Side-chain substitutions in a minibinder against a DUF5983 family protein

The target was a DUF5983 family protein from Dryocola clanedunensis.

Target sequence: MSNQSENKTAVPKILTGCQLRPVLECCISHLTARDAELMQELSRIKFEGEWIMDTGVGYLIRLDAHQHPLRRLRKFGLSRAARQLISRAVWQLDIGMIHFSQAGDELDGVPVFDW

Starting binder sequence: HEEDDAFLLLLDIMESFRILFFLIIERANNNDNSKEVSEEAVSLIYIILDFQDYIEEPGKNNDDFSDLLDDIENIFDDLIDLFLSLRWRQQ

The two are predicted to dock like this:
Amino acid sequence: MSNQSENKTAVPKILTGCQLRPVLECCISHLTARDAELMQELSRIKFEGEWIMDTGVGYLIRLDAHQHPLRRLRKFGLSRAARQLISRAVWQLDIGMIHFSQAGDELDGVPVFDW
Amino acid sequence: HEEDDAFLLLLDIMESFRILFFLIIERANNNDNSKEVSEEAVSLIYIILDFQDYIEEPGKNNDDFSDLLDDIENIFDDLIDLFLSLRWRQQ
């Protein structure tokens, strides 16, 4: 049996052991004006800016970056509407991040806010 | 009585918390019950919303129920945080 049967260059390289996390992108109109102002302020704070980010077209939340993300958002005063949407997305879609974006679609049956 | 209606909603919330907690633990113990977890959690979201709508109707003053709503939200936040922490261990 020759060593040629074990040639590493002949074995396709497959990405394994990686973790994929779904991201829900939805319309920024699912945030109230106060929600958007809060996220802008939080994104500028050194620690909070690590998981709540101003993307230039909206706000991205890394829900898996820290413990107790929904409890923290509630204590910061994020609206119940936004927290309920995030909670539904976690439970139904197993998301790791949510992006409230100007380019995002409005979700059916989710409140929208004019601001 | 209106208090009886709020109490019945509270009982539904407490039972749903118990069921959801059990489902989360069973999922962590290698049961494929993601659909059951999702359905119970979404049902709980709407029951809590019904409770909030009931106690926040104009002309009602239910300060005790408002405090209880805060406690309910804390418990639900703890359950979602537990769910998040446990799902990452299985992936």

All structures and binding effects described here are computed predictions, not experimental measurements.

The first candidate carried W88K, in the binder's third helix, and the modelled interface improved. The tryptophan had rested against the target's R21 and D64. The lysine kept the contact with D64 and hydrogen-bonded to its backbone, while the binder's neighbouring R87 formed a salt bridge with D64 and came close to the target's R21, despite their like charges. A flexible, positive side chain probably suited this acidic loop position better than a bulky ring. The candidate became the working design.

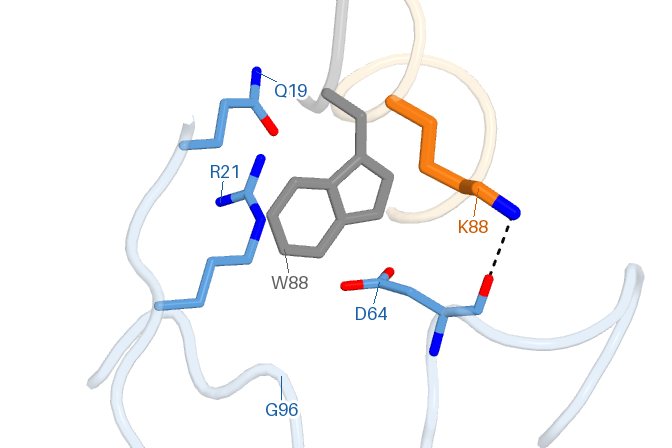
W88K with target residues Q19, R21, D64 and G96; in the close-ups the old side chain is gray, the new one orange and the target's residues blue. Throughout, dashed lines are the polar contacts of just the one model drawn; some don't hold up in repeat predictions, and the text doesn't count them.

With E73T, also in the third helix, the modelled interface deteriorated. The glutamate had made a salt bridge with the target's R80 and a hydrogen bond to its Q84. Threonine is shorter and uncharged, so it could not have kept the salt bridge, but the candidate could not be placed reliably on the target and its contacts remained unknown. It was set aside.

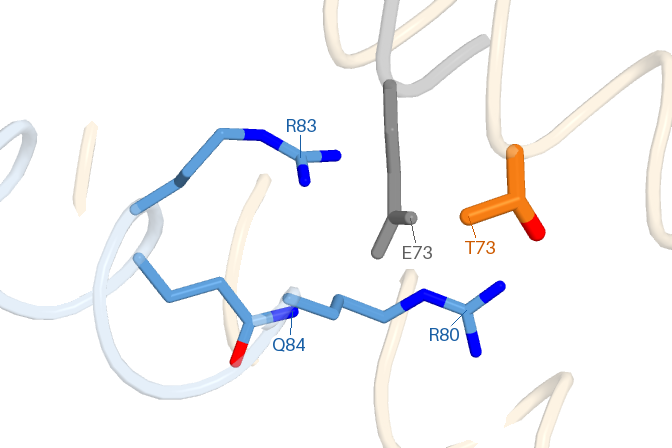
E73T, overlaid on the earlier design's pose, with target residues R80, R83 and Q84.

Y46K, in the second helix, improved the modelled interface. The tyrosine had no consistent partner in the working design, whereas the lysine lay against the target's W91, an arrangement in which its methylene groups can cover an indole ring. The contacts around it shifted too: the binder's V42 met W91 as V37, S38 and A41 left it, and Q52 gained a hydrogen bond to the target's R88. The benefit may have come from this reseating as much as from the lysine itself. Y46K was kept.

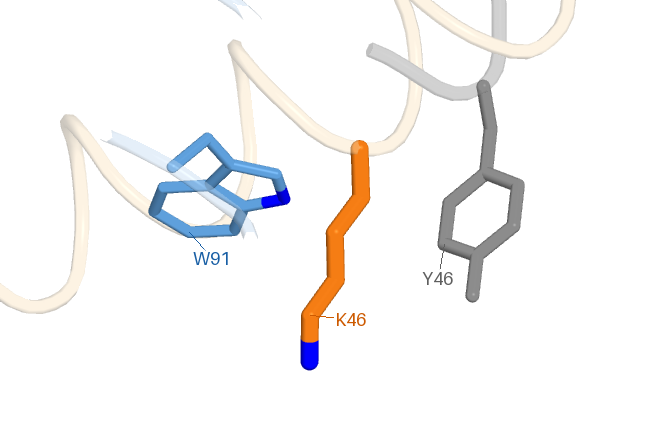
Y46K beside the target's W91, with the old binder overlaid on the new pose.

The next candidate introduced V42F in the same helix, and the modelled interface deteriorated. Valine and phenylalanine both leaned on the target's W91, so the contacts did not explain the difference, although the larger ring gained no new partner. Valine stayed.

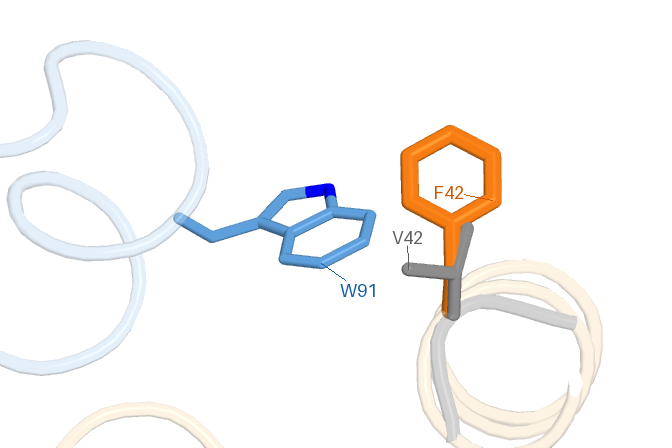
V42F beside the target's W91.

Combining D77G and L84I in the third helix made the modelled interface deteriorate. The aspartate had formed salt bridges with the target's R74 and R83, hydrogen-bonded to S87 and touched L70; glycine only grazed L70 and S87. Isoleucine kept the leucine's contact with the target's V90 but lost P69, and the binder's N74 also lost its hydrogen bonds. Either substitution, or both together, could have been responsible, and neither was retained.

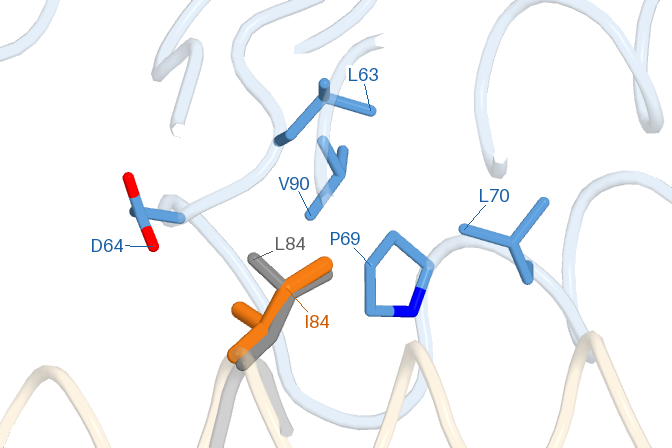
L84I with target residues L63, D64, P69, L70 and V90.

E73T returned alongside F83Y, and the modelled interface improved. Threonine gave up the salt bridge but still sat against the target's R80 and Q84. Further along the third helix, tyrosine preserved the phenylalanine's packing on the target's V90 and W91, and its hydroxyl added a hydrogen bond to D94. Tyrosine is well suited to such a boundary between nonpolar and acidic surface, and the earlier result with E73T alone made it the likelier contributor. However, F83Y was never tested separately, and Y46K had since entered the background. Both substitutions joined the working design.

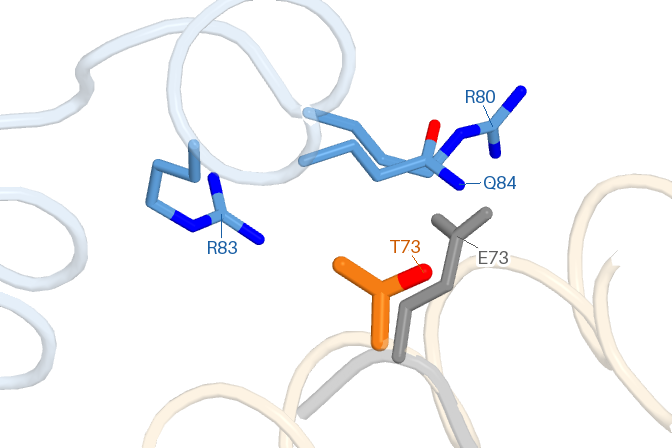
E73T with target residues R80, R83 and Q84.

L49Y in the second helix was paired with S66F in the third, and the modelled interface deteriorated sharply. The leucine had packed against the target's R88 and W91, whereas the tyrosine lay on Q84. Phenylalanine found no lasting partner in place of the serine's backbone-mediated hydrogen bond to the target's R80. The binder's L20, I24 and V37 took over from V42 and I45 at W91, and Q52 lost its bond to the target's R88. This suggested that one or both rings had displaced the binder, and the pair was dropped.

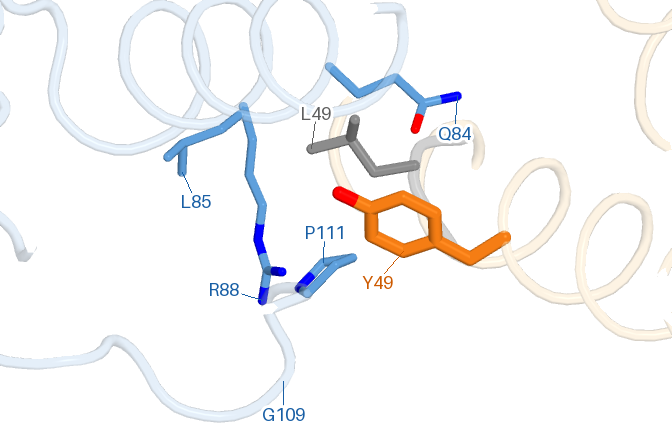
L49Y with target residues Q84, L85, R88, G109 and P111, the old binder overlaid on the new pose.

Tested alone, L84I left the modelled interface essentially unchanged. Isoleucine again held the target's V90 and lost P69, and the binder's R87 lost a hydrogen bond to the backbone of the target's D94. Either aliphatic shape appeared adequate in this background, and the working design kept leucine.

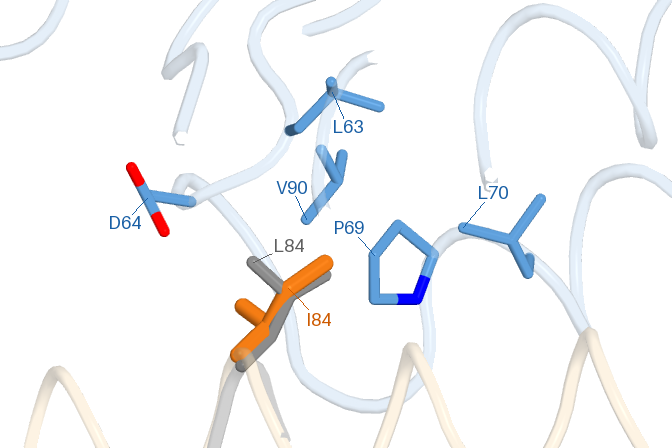
L84I with target residues L63, D64, P69, L70 and V90.

The modelled interface improved with I48V in the second helix and L69K in the third. Neither residue at position 48 consistently touched the target. Lysine packed on the target's R80 as leucine had, although it brought a like charge close. Nearby, the binder's E56 and T73 gained hydrogen bonds to the target's Q84 and Q52 settled against it, while S66 and D70 lost contacts with R80. The closer engagement of Q84 may have outweighed any repulsion, but neither substitution could be credited alone. Both were carried forward.

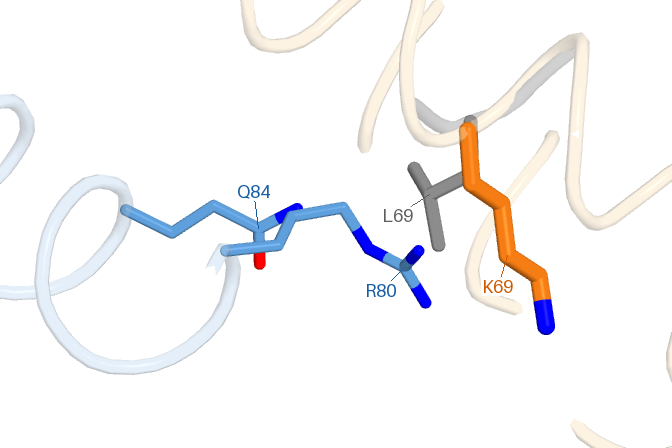
L69K with target residues R80 and Q84.

I80A shortened a side chain in the third helix, and the modelled interface deteriorated. The isoleucine had packed against the target's S87 and V90. Alanine touched S87 and L70 but no longer reached V90, and the binder's Q52 lost its hydrogen bond to the target's R88. A methyl group was probably too small to fill this largely nonpolar site, and isoleucine was retained.

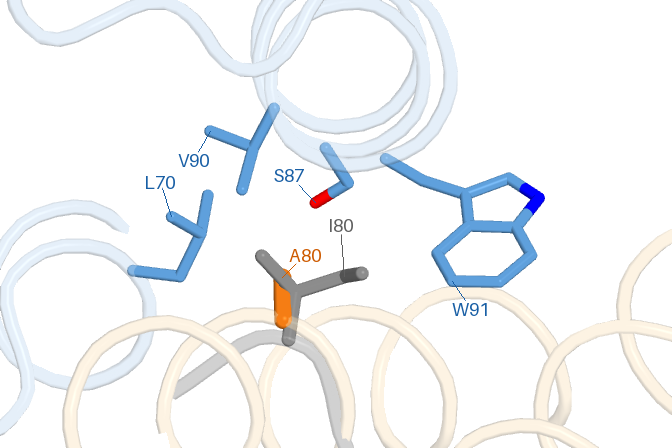
I80A with target residues L70, S87, V90 and W91.

S66K made no appreciable difference to the modelled interface. By now the serine only brushed the target's R80, and the lysine had no regular contact, as might be expected at the rim of a site. The binder's T73 lost its packing on the target's Q84 without evident cost. The substitution was not adopted.

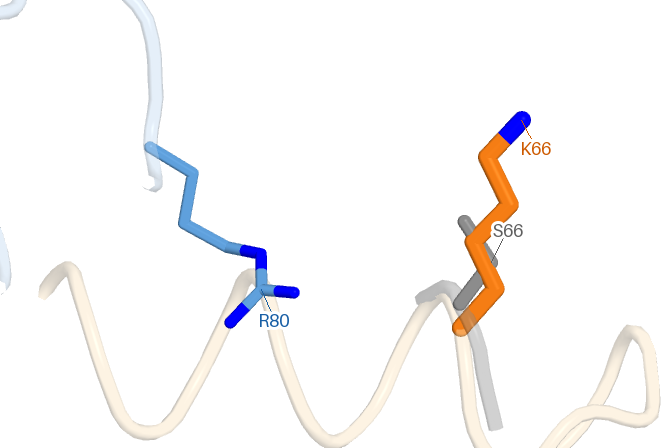
S66K beside the target's R80.

A large deterioration of the modelled interface followed D5A, in the first helix, together with K69A. Position 5 had no stable contact with the target before or after. Alanine at 69 still touched the target's R80 and removed the like-charge pairing, while the binder's S66 regained its hydrogen bond to that arginine. These contacts did not account for the result. The length shared by leucine and lysine may have mattered, or D5A may have acted through the binder's own structure. The candidate was discarded.

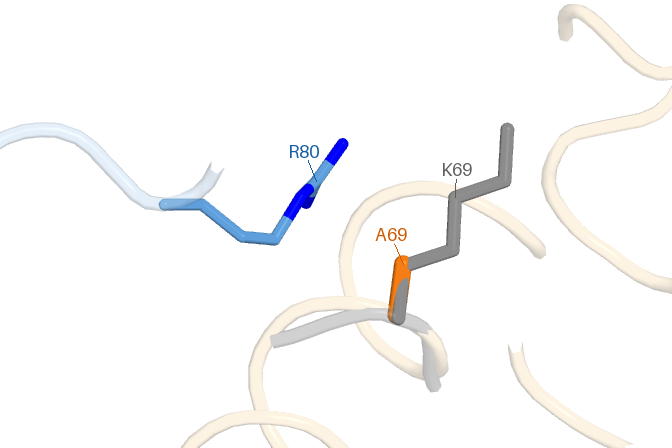
K69A beside the target's R80.

After M14I, in the first helix, the modelled interface was much as before. Neither side chain engaged the target, which was consistent with a neutral exchange of hydrophobic residues. Methionine remained.

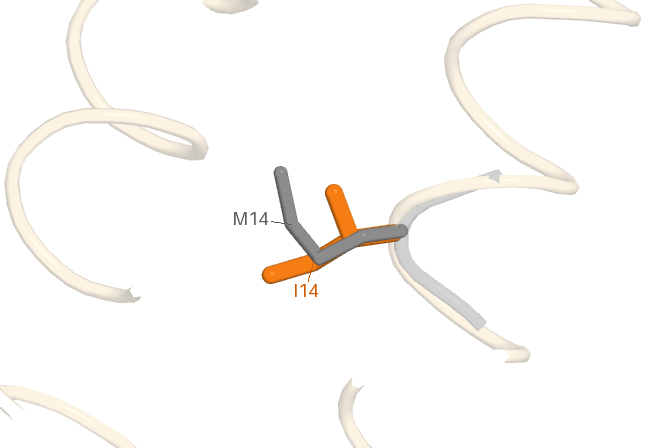
M14I, with no target residue near enough to be drawn.

D77G on its own left the modelled interface about level. The salt bridges to the target's R74 and R83 disappeared, as did the bridge from the binder's D78 to R74, while the binder's I80 gained contact with the target's W91. That packing may have compensated, and exposed salt bridges often contribute little net stability. Since L84I had also been neutral alone, their earlier joint cost may have depended on the combination or on the older background. Aspartate was kept.

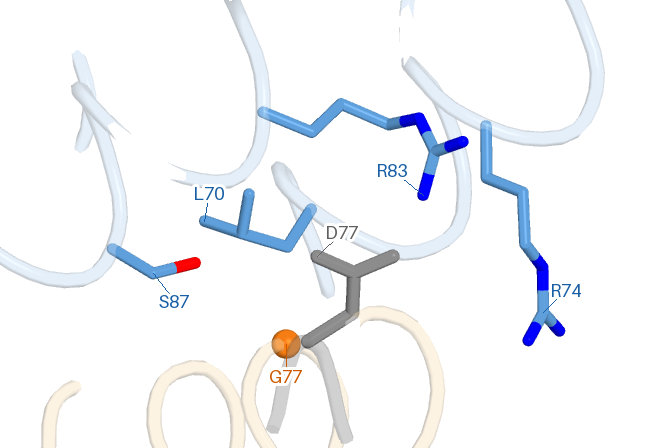
D77G with target residues L70, R74, R83 and S87.

When I45L and E56N were introduced into the second helix, the modelled interface deteriorated. Leucine packed on the target's W91 just as isoleucine had. The glutamate had made a salt bridge with the target's R80 and a hydrogen bond to Q84, whereas the shorter, neutral asparagine scarcely reached Q84. The binder's Q52 also lost its bond to the target's R88. These polar losses offered the simplest explanation, though an effect of I45L was not excluded. Neither substitution was taken up.

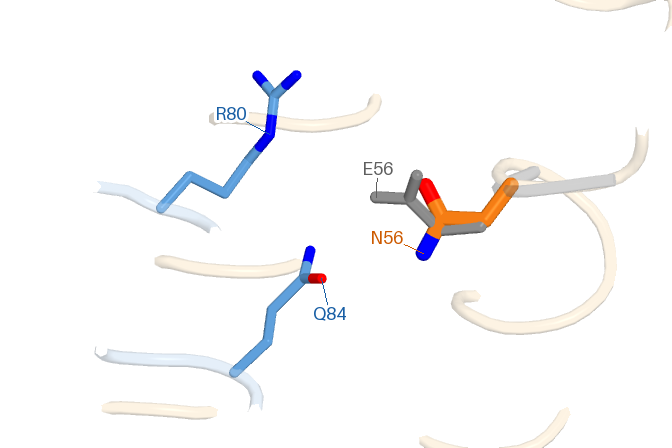
E56N with target residues R80 and Q84.

N74I, in the third helix, produced no clear change in the modelled interface. Isoleucine still lay against the target's R74 but lacked the asparagine's hydrogen bonds to R74 and R83, which therefore seemed dispensable. The working design stood.

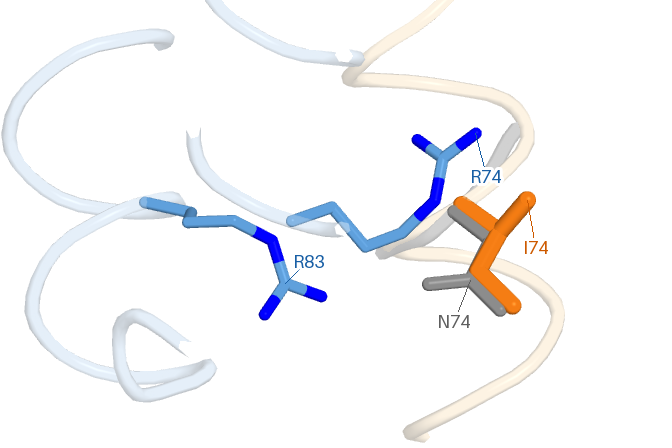
N74I with target residues R74 and R83.

The best design overall carried Y46K, I48V, L69K, E73T, F83Y and W88K. Its modelled interface was greatly improved over that of the starting binder and was predicted with confidence.

Final binder sequence: HEEDDAFLLLLDIMESFRILFFLIIERANNNDNSKEVSEEAVSLIKIVLDFQDYIEEPGKNNDDFSDLKDDITNIFDDLIDLYLSLRKRQQ

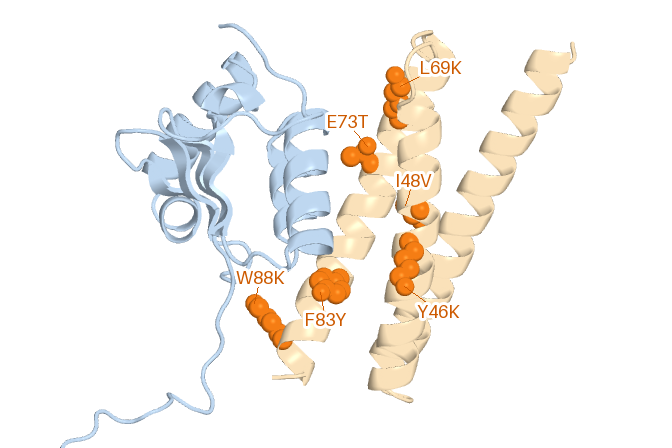
The whole final complex, with the target pale blue, the binder pale orange and the side chains that differ from the start shown as orange spheres.

The predictions favored a binder whose second and third helices covered the target's V90 and W91. Binder positions 42, 45 and 46 met W91 with valine, isoleucine and lysine. V90 was covered by an aliphatic residue larger than alanine at 80, leucine or isoleucine at 84, and tyrosine at 83, which also reached the target's D94. Beside the target's acidic D64 and D94, the favored design placed positive side chains, its own R87 and K88.

Along the target's R80, Q84 and R88, the predictions favored leucine at binder position 49, long polar or acidic side chains at 52, 53 and 56, and lysine at 69, with threonine at 73 favored only in company with Y83. The binder's side-chain bonds from 74 and 77 to the target's arginines appeared individually expendable. The models argued against a bulky ring at binder position 42, tryptophan at 88 and alanine at 80. Less certainly, because these were tested only in pairs, they also argued against rings at 49 and 66 and against shortening the side chains at 56 and 69.